Antibody recognition of a mosquito Fic domain

The target was the Fido domain of the protein adenylyltransferase Fic from Culex quinquefasciatus. Its site comprised a long loop and neighboring helices, and the binder was an antibody Fv.

Target sequence: ITLKDLLEIHRRVLGHVDPVEGGEFRRTQVYVGGHIPPGPGDLSILMSRFEGWLNAEQSFLMHPVRYAAMAHYKLVHIHPFSDGNGRTSRLLMNTLLMRAGYPPVIIQKQHRHKYYDYLQVANEGDIRPFVRFIAD

Starting design: VH: EVQLVQSGAEVKKPGESLKISCKGSGYTYIFFQVGWVRQMPGKGLEWMGIIYRFIEFERYSPSFQGQVTISADKSITTAYLQWSSLKASDTAMYYCARNSITGGKVTIHWGQGTLVTVSS VL: DIVMTQTPLSSPVTLGQPASISCRSSQSLVGSKGRLGFYWLQQRPGQPPRLLIYEASKRASGVPDRFSGSGAGTDFTLKISRVEAEDVGVYYCMQALGGPWTFGGGTKVEIK

Predicted structure:
Amino acid sequence: ITLKDLLEIHRRVLGHVDPVEGGEFRRTQVYVGGHIPPGPGDLSILMSRFEGWLNAEQSFLMHPVRYAAMAHYKLVHIHPFSDGNGRTSRLLMNTLLMRAGYPPVIIQKQHRHKYYDYLQVANEGDIRPFVRFIAD
Amino acid sequence: EVQLVQSGAEVKKPGESLKISCKGSGYTYIFFQVGWVRQMPGKGLEWMGIIYRFIEFERYSPSFQGQVTISADKSITTAYLQWSSLKASDTAMYYCARNSITGGKVTIHWGQGTLVTVSS
Amino acid sequence: DIVMTQTPLSSPVTLGQPASISCRSSQSLVGSKGRLGFYWLQQRPGQPPRLLIYEASKRASGVPDRFSGSGAGTDFTLKISRVEAEDVGVYYCMQALGGPWTFGGGTKVEIK
Repeated sequence: ITLKDLLEIHRRVLGHVDPVEGGEFRRTQVYVGGHIPPGPGDLSILMSRFEGWLNAEQSFLMHPVRYAAMAHYKLVHIHPFSDGNGRTSRLLMNTLLMRAGYPPVIIQKQHRHKYYDYLQVANEGDIRPFVRFIAD
Repeated sequence: EVQLVQSGAEVKKPGESLKISCKGSGYTYIFFQVGWVRQMPGKGLEWMGIIYRFIEFERYSPSFQGQVTISADKSITTAYLQWSSLKASDTAMYYCARNSITGGKVTIHWGQGTLVTVSS
Repeated sequence: DIVMTQTPLSSPVTLGQPASISCRSSQSLVGSKGRLGFYWLQQRPGQPPRLLIYEASKRASGVPDRFSGSGAGTDFTLKISRVEAEDVGVYYCMQALGGPWTFGGGTKVEIK
């Protein structure tokens, strides 16, 4: 998956609603609840690093479910678009899952907090609770 | 409750190194940025910089770029502020801060502060 | 850098009377979707700072309704409708629109 692929996914996510913003990094600061993502001046560097991580040999050594969830989590935290970040991140995660032979996952709104908690635990070394949560 | 507990007060001499810590604890694990704020004796607040733990990215205020290092421990929720060579002008109170949401409203959790005294 | 200019530097107030603190930014603090990257903090003597107001006008959790924020663009105001003894301290405005984030110089609220 390349940056071009990600931008195309985002363009399609927003194409009917906002064709001007689709496929473009935000130029403004955004606020996502209590999270204040990096400023727009850092997005080029952060997204280049993310593309590098997505395609690195080391990343492919991880369990496919962890890889897909980490891709989702990294993209959500960079928050590169003015809108459509959640949908784009979920589509990316599900694309990576399906390429590895897993079914796509739908995370209900009421379970999103738990999802991020398990992802944090996985990032700190124990993927098993997170894998179990996704398999449900 | 989310709490930020900072390491204890430090008394140092100019030229010495120092690393102070800010450890988060609480019921809810929400991935947030952690910022550092300096308050010199009798003065106002100064934003030093911020770390985005999960994406391993640090942004410094220009006044502090190259003066300090902000880092985090990937295995636990601890952020660090570090000097390689302290100066007397580094004498100050240092706070860490982390944003969260409580009851649908934004809040900021602050550490209790770490007093660093650098005297010759 | 975005400069935050705060007035007055000191605000002596009689208990039960209102107080008003102003802050001006060197540029507009309007972010995505019209949200404002502007905050008010309170620092009581000997304590760490505490968030009072986020997005210029929204009260943080646990903040009494005698505190209110208003403003748009570059000019912002914090009002305390009836000052109580516990409101003594230094109040700071802060912007989080651009990096680096910056603070006003502070306004000391004290009882006459």

Structures and outcomes alike were computed, and none was measured in an assay. Numbering is sequential along each chain. Binder residues are marked VH or VL, and unmarked residues belong to the target.

The first variant was VH F54L/N99F. In the starting design, VH F54 lay against helical M70, Y73 and K74, and VH N99 hydrogen-bonded to the G34 backbone. The mutations were estimated to leave binding about the same, so the start remained the running best. In a shifted pose, the leucine met Y73 and H77 and bonded to K74 through its backbone, while the new phenylalanine touched I36. Gains and losses may have balanced.

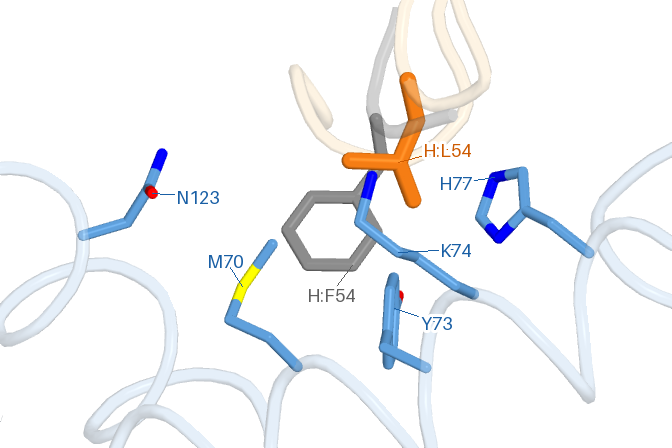
VH F54L beside M70, Y73, K74 and H77, with the old side chain gray, the new one orange and target residues blue. Only one of the repeated predictions is pictured each time, with dashes for its possible hydrogen bonds; the text goes by what most predictions agree on, which may be fewer bonds.

VH T28N/Y29F with VL G98N/P100T altered peripheral residues, of which only VH Y29 grazed the target, at D117. Carrying these mutations, the binder was predicted to bind like the running best, which stood. The backbones of VL N98 and VL G99 gained hydrogen bonds to Q29, apparently to little net effect.

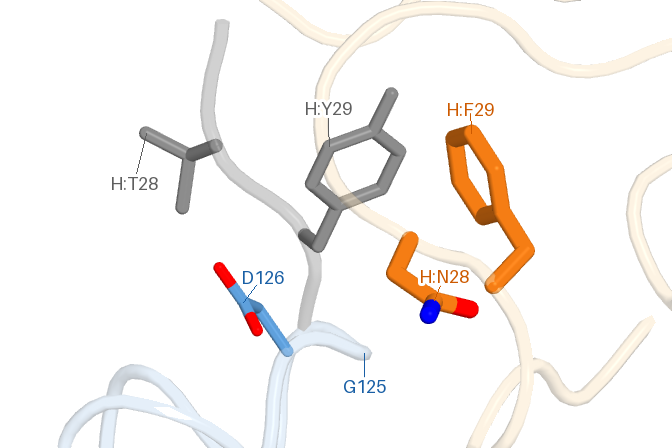
VH T28N/Y29F near G125 and D126, with the old binder overlaid on the new pose.

VH I55V came with VL S32L/G37L/A96W. VH I55 had nestled among L46, K74 and I78. VL S32 and VL A96 had made backbone hydrogen bonds to Q29 and Y31 respectively, and VL G37 had skimmed Y31. Modeling suggested that the binder lost much of its affinity. No reliable pose emerged, though a smaller hydrophobic contact or crowding at the loop could have contributed.

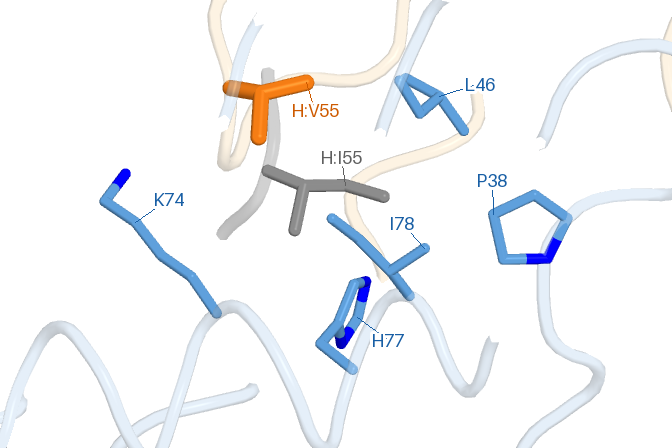
VH I55V among L46, K74 and I78.

VH I55L/S100T with VL K33D/A96L changed the same helix contact and Y31 bond, plus faint contacts from VH S100 to G34 and from VL K33 to S82 and D83. When these mutations were introduced, predicted binding declined sharply. The binder could not be placed confidently. Leucine's different branching, or an aspartate near acidic D83, may have been unfavorable.

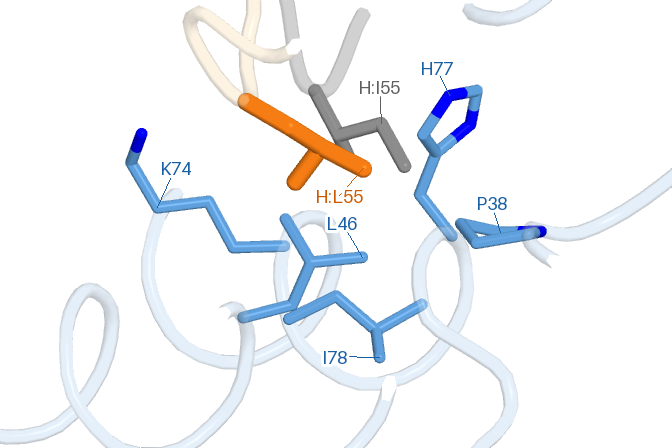
VH I55L among L46, K74 and I78.

VH Y29F with VL G98N revisited the tyrosine that grazed D117 and a glycine with no lasting contact. The pair was estimated to diminish binding greatly, and the pose was uncertain. Both mutations had been tolerated in the second variant, and the contacts did not explain the difference.

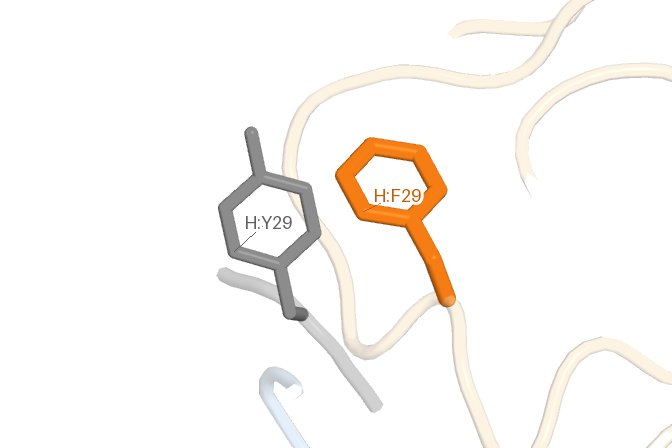
VH Y29F, with the old binder overlaid on the new pose and no target residue close enough to draw.

VH I55L/I101V with VL G31D/A96E again altered the helix contact and Y31 bond. VH I101 had also rested on G33 and G34, and VL G31 had brushed T28 and Q29. This binder was predicted to bind far worse than the running best and had no dependable pose. Every variant changing both VH I55 and VL A96 fared similarly, suggesting that at least one position was sensitive.

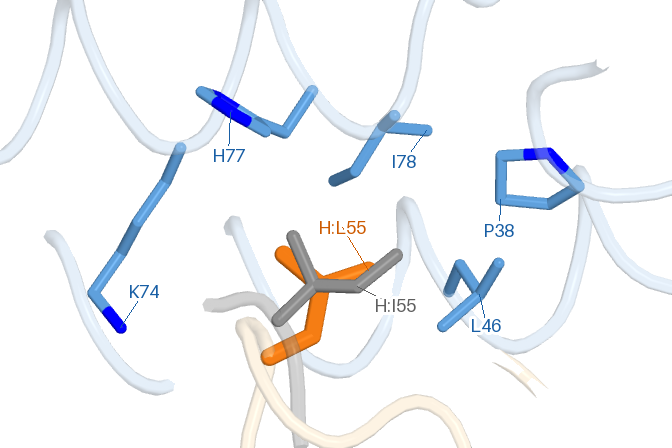
VH I55L with P38, L46, K74, H77 and I78.

VH T28N/N99F with VL G37F/G99S replaced the VH asparagine bonded to G34, the VL glycine skimming Y31 and two residues without stable contacts. Modeling suggested that the binder gained affinity, and it became the running best. VL F37 spread across Q29, V30, Y31 and I36, VH F99 met I36, and VL L36 and VL E55 also engaged Y31. A ring in place of glycine plausibly filled empty space beside the loop, although no variant isolated that mutation.

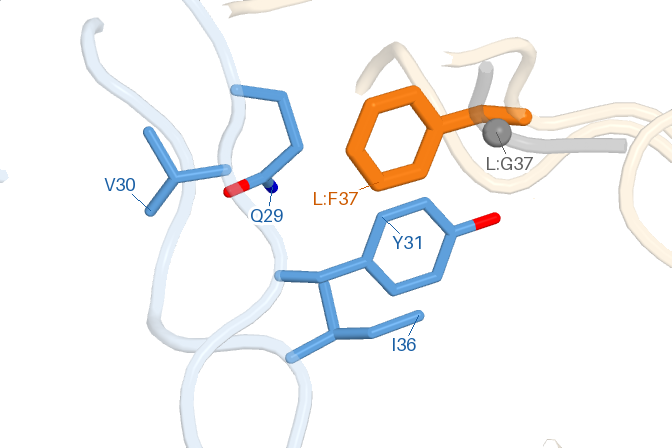
VL G37F beside Q29, V30, Y31 and I36.

VH Q33I/Y52L/I101M was combined with VL S32W. VH Q33 had bonded to the I36 backbone, VH Y52 had covered P37 and P38, VH I101 had touched Y31, G34 and H35, and VL S32 had held Q29 and V30. With these mutations, computed binding fell steeply. The tryptophan reached S82, but hydrogen bonds to I36 and G34 vanished, as did packing against P37. A looser hold on the loop was a likely cause.

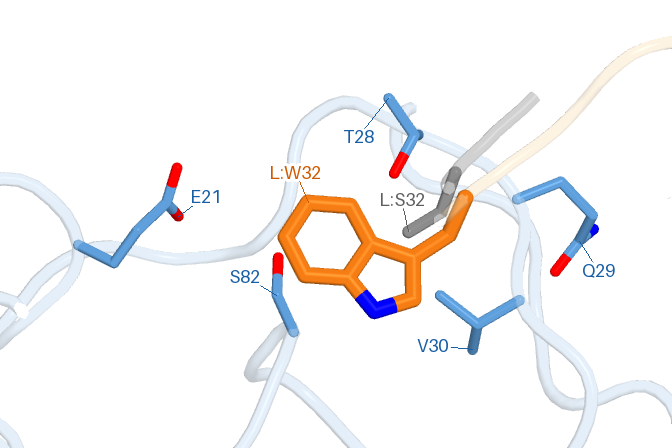
VL S32W near Q29, V30 and S82.

VH F57K/I101W with VL R35F/L36V changed the ring lying on P38, D42 and L46, the isoleucine at G34 and two VL partners of Y31. The mutations were estimated to weaken binding severely. No trustworthy pose resulted, so lost aromatic packing and excess bulk at the loop remained conjectures.

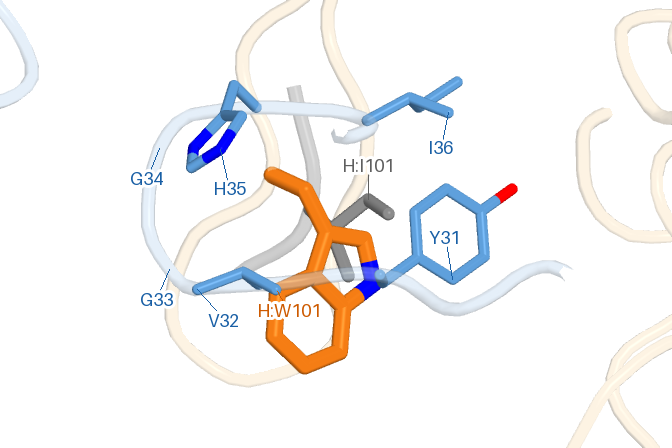
VH I101W beside the loop from Y31 to I36.

VH Q33S/F54L shortened the glutamine bonded to I36 and replaced a ring that now touched Y73, H77 and Q120. The binder was expected to bind like the running best, which was kept. The pose moved and the serine made no lasting contact, but the leucine's backbone bond to K74 may have compensated.

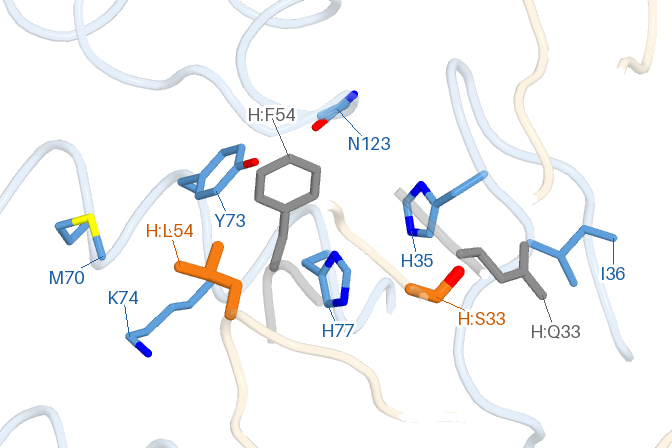
VH Q33S/F54L with H35, I36, Y73, K74 and H77.

VH F54L/T107S with VL R35N/A96N replaced that ring again. VH T107 had made no stable contact, VL R35 had leaned on Y31, and VL A96 had by now only brushed Q29 and I36. Modeling suggested that the binder lost affinity. The leucine again bonded to K74, but VH I55 withdrew from K74 and H77 and VH I101 lost its packing against G34, perhaps outweighing the new hydrogen bonds.

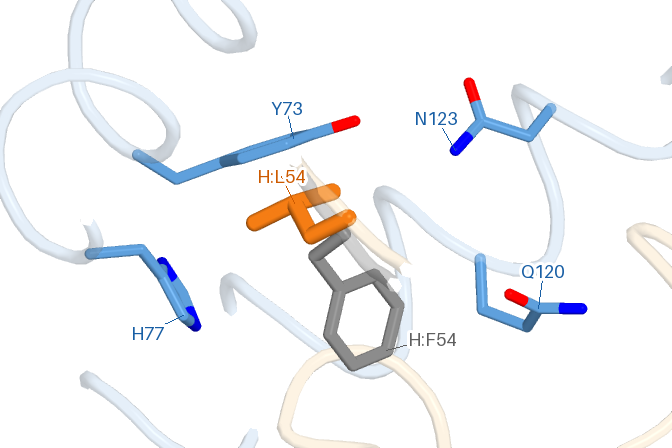
VH F54L near Y73, H77, Q120 and N123.

VH Y29F/R53P/F54L with VL P100T combined the same ring replacement with three peripheral mutations. VH Y29 had grazed Q120, and the arginine and proline had lacked steady partners. When these were introduced, predicted binding improved, giving a new running best. VH L54 lay against Y73, K74 and H77 and bonded to K74, while VH F31 gained Y73 and VH F32 gained G34. Since earlier variants containing VH F54L had brought no gain, context probably mattered, perhaps through the adjacent proline restraining the backbone.

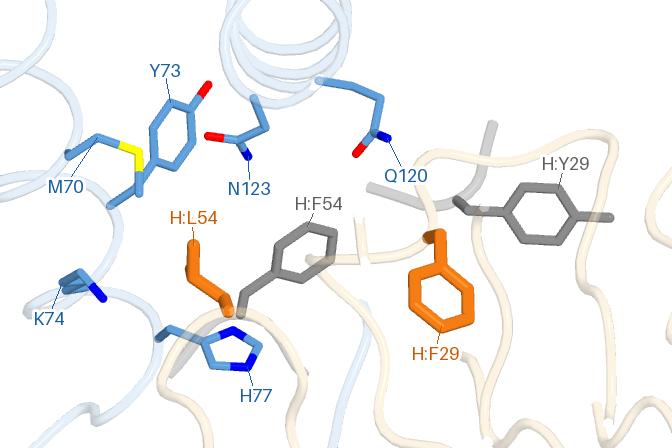
VH Y29F/F54L with Y73, K74, H77 and Q120.

VH F32Y/Q33T/L54Y with VL S32T altered, in order, the contacts with G34, the I36 backbone, the helix bearing Y73, and Q29 and V30. The mutations were estimated to diminish binding greatly. Although VL T32 added hydrogen bonds, those from VH Q33 to I36 and VL L36 to Y31 disappeared, and both VH Y54 and VH I55 lacked packing against H77. The losses probably acted together, since a variant with VH Q33S had tolerated losing the I36 bond.

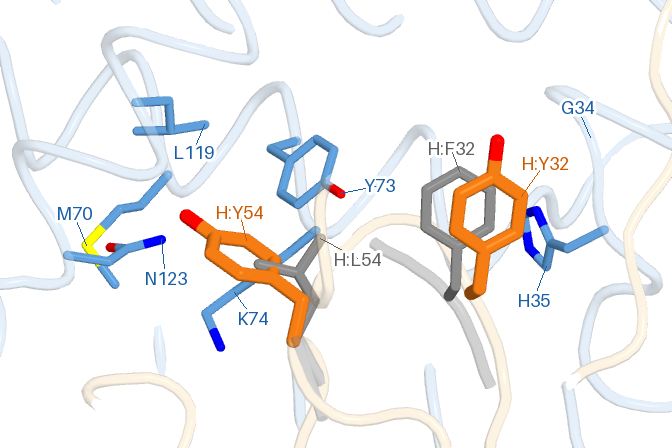
VH F32Y/L54Y with G34, M70, Y73 and K74.

VH I101H with VL Y39F replaced the isoleucine against Y31, G34 and H35 and a tyrosine hydrogen-bonded to Y31. Carrying both, the binder was predicted to bind slightly better and became the running best. The histidine kept the backbone bond to G34 and added a bond to the V32 backbone, while the phenylalanine still lay against Y31. The new polar contact may have offset the lost hydroxyl.

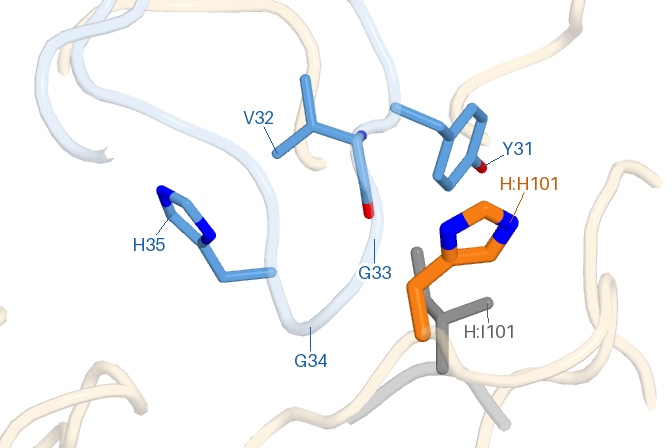
VH I101H beside Y31, V32, G33, G34 and H35.

This variant was the best overall, carrying VH T28N/Y29F/R53P/F54L/N99F/I101H and VL G37F/Y39F/G99S/P100T. It was predicted to bind far better than the start, with moderate confidence in its interface.

Final design: VH: EVQLVQSGAEVKKPGESLKISCKGSGYNFIFFQVGWVRQMPGKGLEWMGIIYPLIEFERYSPSFQGQVTISADKSITTAYLQWSSLKASDTAMYYCARFSHTGGKVTIHWGQGTLVTVSS VL: DIVMTQTPLSSPVTLGQPASISCRSSQSLVGSKGRLFFFWLQQRPGQPPRLLIYEASKRASGVPDRFSGSGAGTDFTLKISRVEAEDVGVYYCMQALGSTWTFGGGTKVEIK

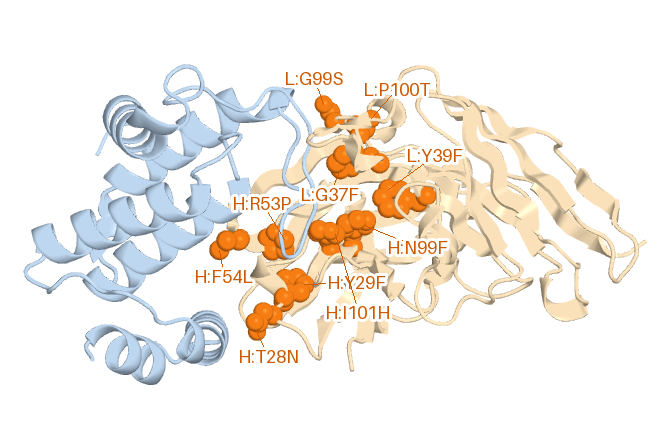
The final complex, with the target pale blue, the binder pale orange and side chains differing from the start as orange spheres.

At the target's loop, the predictions favored aromatic side chains around Y31 and I36, supplied by VL F37, VL F39, VL W101 and VH F99, with VH Y52 over P37 and P38. They also favored hydrogen bonds to the loop's backbone from VH Q33, VH H101 and VL S32. At the helices, the preferred design placed aliphatic VH L54 and VH I55 after a proline, flanked by aromatic VH F31 and VH F57, and paired VH R59 with D42 in a salt bridge.

The predictions disfavored changing VH I55 and VL A96 together or removing several loop contacts at once, and added hydrogen bonds did not ensure a gain. Because every variant combined mutations, these preferences applied more securely to sets of residues than to any single one.